Shaping a Minibinder for a HicB Family Antitoxin

A protein surface that mixes hydrocarbon side chains with charges and backbone polar groups poses a double problem: a binder must cover the nonpolar parts while compensating any polar group it deprives of water. The site considered here, formed by strands, loops and neighboring helices, is such a surface. It belongs to a type II toxin-antitoxin system HicB family antitoxin from Flavobacteriaceae.

The target sequence, possibly a single domain, is: MKLSKTLLTAIVEKTGTGFSAYIKEMDGVIAVGDSLAELKNSLNESLFHHLDYLNETEGSELSTDDYTIDYHIDLQQFFDYFKVINKSAFAESYLHINKSLFRQYTKGITSLSDKKLKKISTGLHQLAHELDDISLIS

The starting 64-residue minibinder is: NNGPLRTITFRFRVELESGEILEFQPFIMRVRNMSAEDVGDELRRELARQFPDAVAVTQLSVRQ

Folding the sequences together gives this model.
């Protein structure tokens, strides 16, 4: 399907008990979840209820199918959560960045340019894409 | 994290520095391991994040 969808931005925070987020472009679309996956589910439900409310009160015909949510999370919080990712291996194989410097980035010791943040995000997407269609055999 | 999935419904109000009062649709959250109190606290913090000019964020009700 090649329908154009409106992009929404979820600003995600890692909390002491899980995750929370709000939609930047829509007031009052917020959620919490025990995990990142559950947060995404809860936020999509919150969006649905918000659009349903607008449809009832303003006569709109909005659907969650018309939106895509892009999730923004702090680098340090992300890698604190995704400990399964070996930082040294990731930096070397996907980013080609010095291992020690990358670890400093993930600990918040050294600030990053927007260009390097985008490079790190692209590396994560590349890893995810390479894994997506792998089935294991022995 | 294997508790049953629970549905908790909240109502909130936000008062802005301008004096404007914002009210929203019910907030319906599905959680397993968080108490209703913790969920409410997190939602209040998220509304405060979304509205940095809020002078008050008030939980009006909670229902399970």
């Amino acid at each position: 399907m090649k329908l154009s969808k409106t992009l929404l931005t979820a600003i995600v925070e890692k909390t002491g008990t899980g995750f929370s987020a709000y939609i930047k472009e829509m007031d009052g679309v917020i959620a919490v979840g025990d995990s990142l996956a559950e947060l995404k589910n809860s936020l999509n439900e919150s969006l649905f209820h918000h659009l349903d409310y607008l449809n009832e009160t303003e006569g709109s015909e909005l659907s969650t199918d018309d939106y895509t949510i892009d999730y923004h999370i702090d680098l340090q919080q992300f890698f604190d959560y995704f400990k399964v990712i070996n930082k040294s291996a990731f930096a070397e194989s996907y980013l080609h960045i010095n291992k020690s410097l990358f670890r400093q980035y993930t600990k918040g010791i050294t600030s990053l340019s927007d260009k390097k943040l985008k490079k790190i995000s692209t590396g994560l997407h590349q890893l995810a894409h390479e894994l997506d269609d792998i089935s294991l055999i022995s | 994290n294997n508790g049953p999935l629970r549905t908790i419904t909240f109502r909130f109000r936000v008062e802005l520095e301008s004096g404007e009062i914002l009210e929203f649709q019910p907030f319906i959250m599905r959680v397993r391991n968080m108490s209703a109190e913790d969920v409410g606290d997190e939602l209040r913090r998220e509304l405060a994040r979304q509205f940095p000019d809020a002078v008050a964020v008030t939980q009006l009700s909670v229902r399970q």

All structures and binding effects described here are computed, not measured. Each design is made from, and compared with, the best so far, called the template.

The first design replaces F with R at position 24, F with I at 27, N with K at 33 and R with Y at 49. In the template, strand residues F24 and F27 touch target G28, F27 also meets target I30, and the N33 backbone hydrogen-bonds to target D34. Helical R49 engages target I11, E13 and Y22. The variant is far inferior by the score. It cannot be placed reliably on the target, and no single replacement can be blamed.

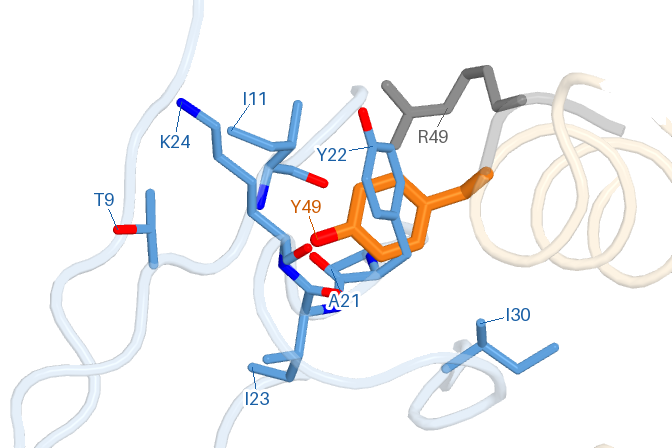
R to Y at position 49, overlaid on the template pose, with the old side chain gray, the new one orange and target residues, including I11 and Y22, blue. In every panel, a dashed line is a polar contact in that particular model; the description keeps to bonds found in a majority of the models.

The next design changes M to W at position 29, R to H at 32, E to P at 42 and Q to L at 50. Originally, M29 touches target A31 and V32, the R32 backbone bonds to target D34, E42 meets target T15, and Q50 hydrogen-bonds to the target backbone at I23, M26 and G28. The modelled interface deteriorates. The binder shifts, and although W29 reaches target I30, L50 touches only target D27. Lost hydrogen bonds and a helical proline are both plausible costs.

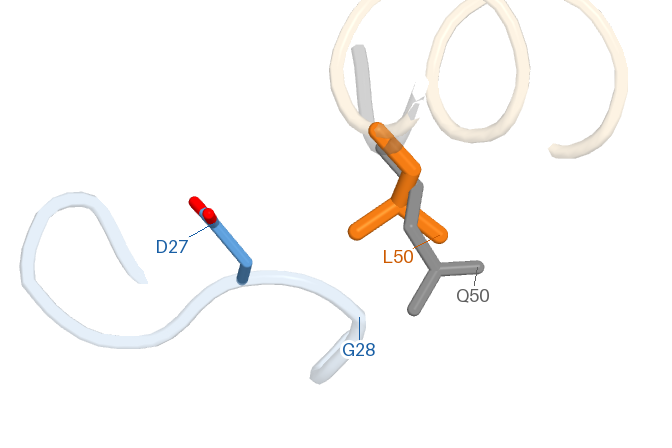
Q to L at position 50 beside target D27 and G28, with the template overlaid on the new pose.

M to F at position 29 is then tested alone, where the binder's third strand lies against target A31 and V32. This is predicted to weaken binding greatly. The ring keeps both partners, but binder Q25 and L43 lose contacts, suggesting that these surroundings accommodate it poorly.

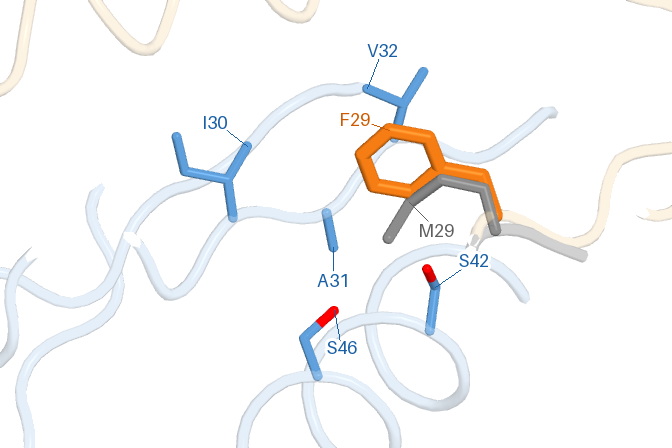
M to F at position 29, with target I30, A31, V32, S42 and S46.

L to F at position 47 alters a helix residue resting on target I30. The design underperforms in silico. F47 still meets that isoleucine, while binder R30 loses its packing against target E45; the extra bulk may disturb the fit.

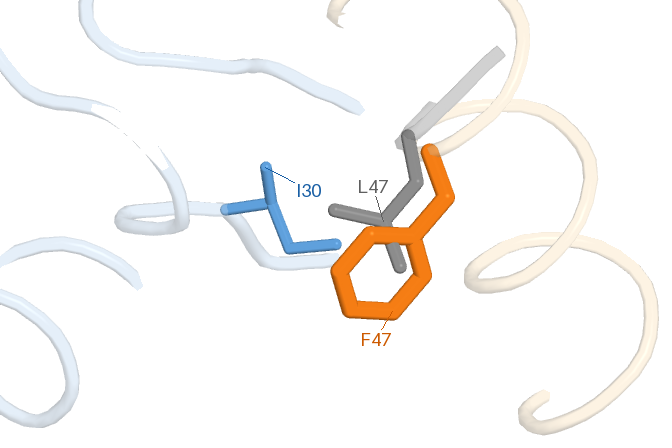
L to F at position 47, beside target I30.

A to S at position 54 concerns a loop residue with no lasting target contact. The design is level by the score, and the template stays. Serine likewise finds no partner, and binder Q25 loses some contacts at no apparent cost.

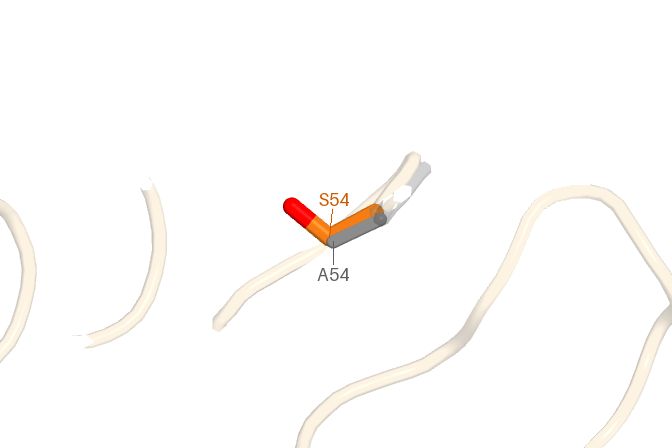
A to S at position 54, with no target residue near enough to draw.

On the third strand, I to Y at position 28 changes the side chain facing target H49. The replacement is predicted to destabilize the complex. Tyrosine keeps that contact and the binder's R30 backbone gains a hydrogen bond to target S42, so the contacts leave the result unexplained.

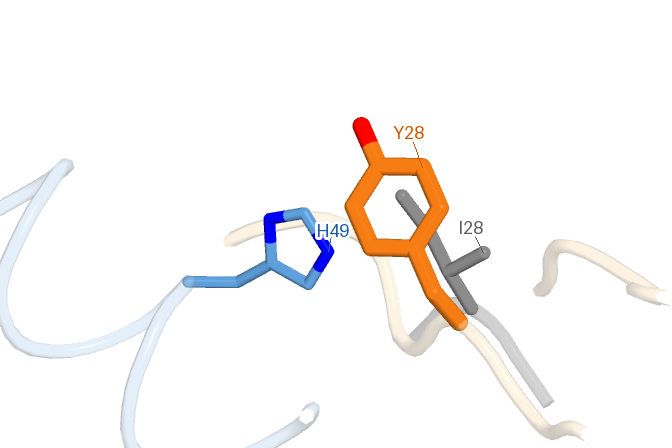
I to Y at position 28, beside target H49.

Another design combines F to I at position 24, Q to P at 25, M to A at 34 and E to A at 46. In the template, F24 touches target G28, Q25 hydrogen-bonds to target G28 and H50, M34 covers target V32, and E46 hydrogen-bonds to target S20. The combination is inferior by the score. I24 only grazes its partner, A34 has none, and P25 and A46 retain just their packing against target Y53 and I30, respectively. The accumulated losses probably matter.

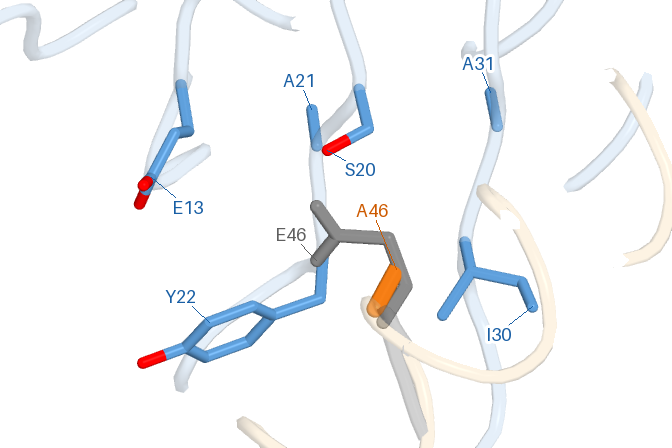
E to A at position 46, with target residues including S20, A21 and I30.

Q to P at position 25 and E to A at 46 are next joined by M to F at 29 and E to D at 42. Q25 and E46 start with the hydrogen bonds just described, M29 lies on target A31 and V32, and E42 touches target T15. The design outperforms the template in silico and takes its place. D42 hydrogen-bonds to target T15 and T17, while P25, F29 and A46 pack as in the earlier variants. The shorter carboxylate side chain may suit the threonine hydroxyls, though its effect is not isolated. F29, costly alone, appears to depend on context.

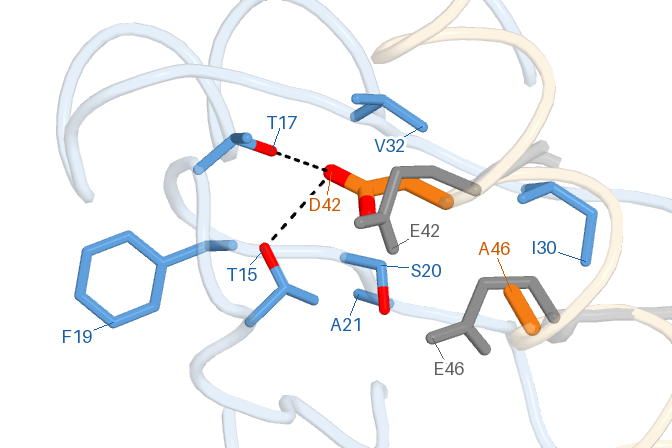
E to A at position 46 and E to D at 42, with target residues including T15, T17, S20 and I30.

In this template, helical D38 touches target T17. Changing D to Q at position 38 leaves predicted binding essentially unchanged. Glutamine makes the same contact, so the charge seems dispensable. The replacement is not kept.

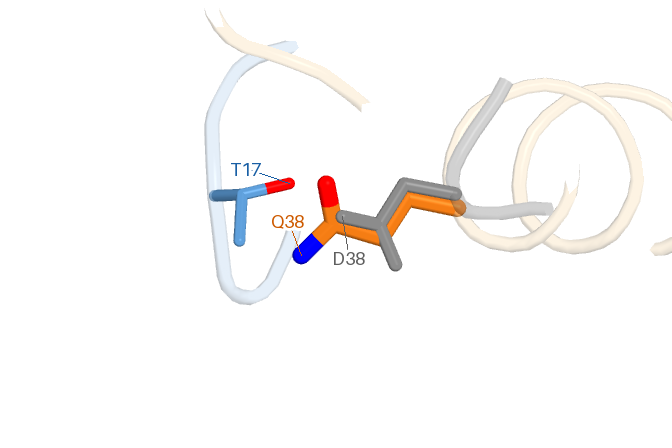
D to Q at position 38, beside target T17.

D to E at position 38 lengthens the same neighbor of target T17 while preserving its charge. The modelled interface is about as good as before, and the template stands. The contact persists, suggesting tolerance of length too.

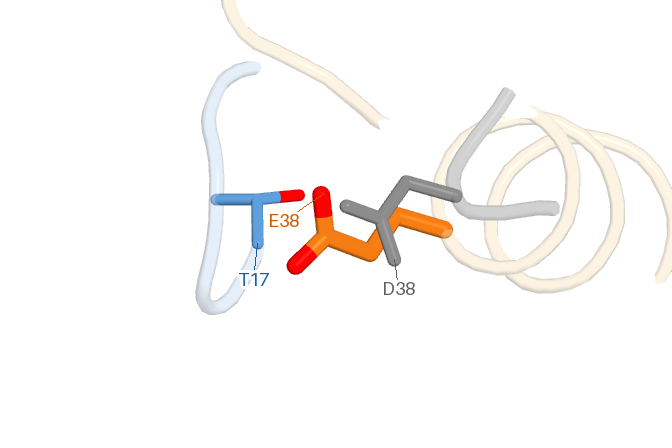
D to E at position 38, beside target T17.

F to H at position 24 exchanges the ring lying on target G28. The design underperforms severely in silico. Histidine keeps the contact and even hydrogen-bonds to that glycine's backbone. Glycine leaves room for a broad nonpolar ring, and the new bond may not repay the cost of removing water from a polar one.

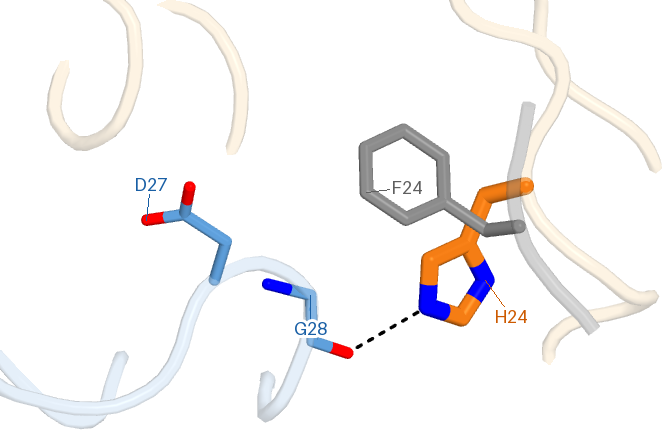
F to H at position 24, with target D27 and G28.

L to Y at position 5 changes a loop residue that has no steady partner. The replacement is predicted to strengthen binding and is carried forward. Tyrosine packs against target E38 and hydrogen-bonds to it, probably owing to its reach and hydroxyl group. The gain comes although binder R49 loses its salt bridge to target E13.

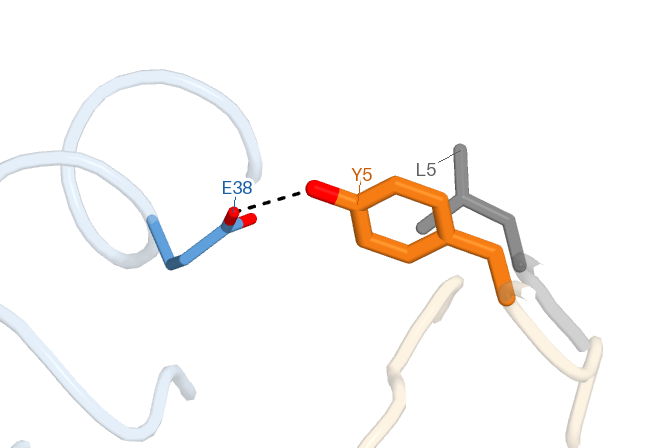
L to Y at position 5, beside target E38.

Within the helix, L to V at position 43 shortens a side chain touching target I30. The modelled interface improves, making this the new template. Valine keeps the contact, and binder I28 regains target H49. A smaller residue may let the surfaces settle together.

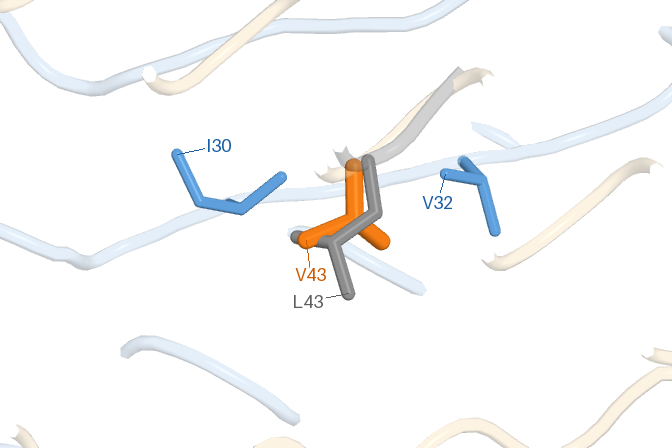
L to V at position 43, with target I30 and V32.

Q to M at position 50 replaces the amide that bonds to the target backbone at I23, M26 and G28. By the score, the result is inferior. Methionine preserves packing against target Y22 and D27 but makes none of those hydrogen bonds, the likely reason.

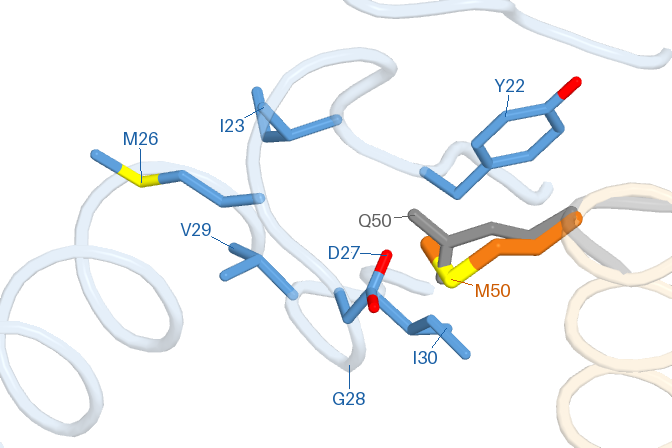
Q to M at position 50, with target residues including I23, M26 and G28.

A further design changes Y to A at position 5, V to L at 43, R to M at 49 and F to W at 51. Beforehand, Y5 bonds to target E38, V43 touches target I30, R49 lies along target E13 and Y22, and F51 meets target D27. Together the replacements are predicted to destabilize the complex greatly. A5 loses its partner, the other three keep theirs, and binder F24, F27 and I28 shed contacts. Undoing two earlier gains probably contributes.

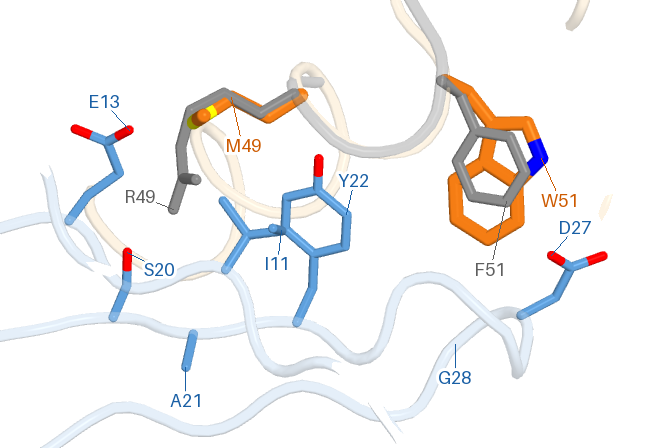
R to M at position 49 and F to W at 51, with target residues including E13, Y22 and D27.

F to I at position 29 removes the ring covering target I30, A31 and V32. The design performs comparably in silico and is not adopted. Isoleucine only brushes the target, but binder R30 gains contacts with target S42 and E45, and binder V31 with target V32, which may compensate.

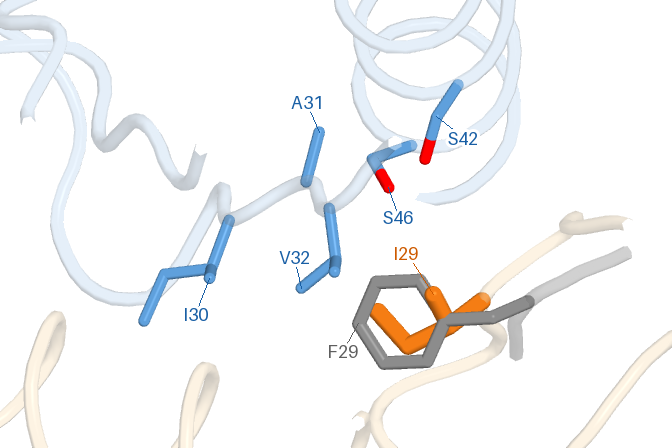
F to I at position 29, with target I30, A31, V32, S42 and S46.

The best design carries Y5, P25, F29, D42, V43 and A46. It is far superior to the start by the score, and its interface is predicted with confidence.

Its sequence is: NNGPYRTITFRFRVELESGEILEFPPFIFRVRNMSAEDVGDDVRRALARQFPDAVAVTQLSVRQ

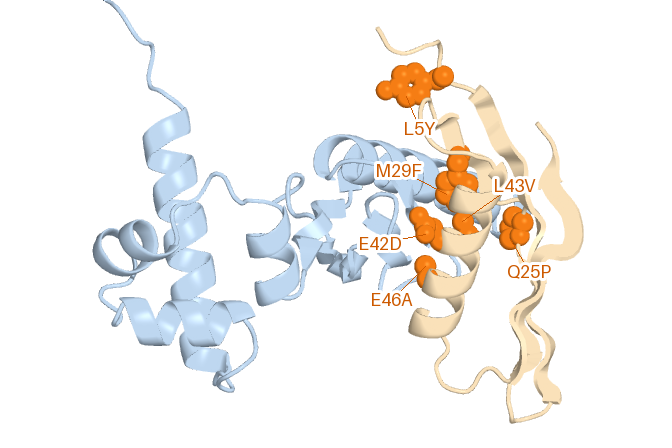
The final complex, with the target pale blue, the binder pale orange and side chains that differ from the start as orange spheres.

For this target, the predictions favor nonpolar cover over its I30 to V32 strand, supplied by binder F27, F29, V39, V43, A46 and L47, and a nonpolar ring at binder position 24 against target G28. Fit appears to count more than bulk: valine is preferred to leucine at 43, leucine to phenylalanine at 47, and the choice at 29 depends on its surroundings.

Around this core, they favor well-placed polar groups on the binder: glutamine at 50 for the target backbone, tyrosine at 5 for target E38 and, less certainly, aspartate at 42 for target T15 and T17. Binder positions 38 and 54 tolerate the polar replacements tried. The predictions argue against histidine at 24, tyrosine at 28 and a nonpolar side chain at 50.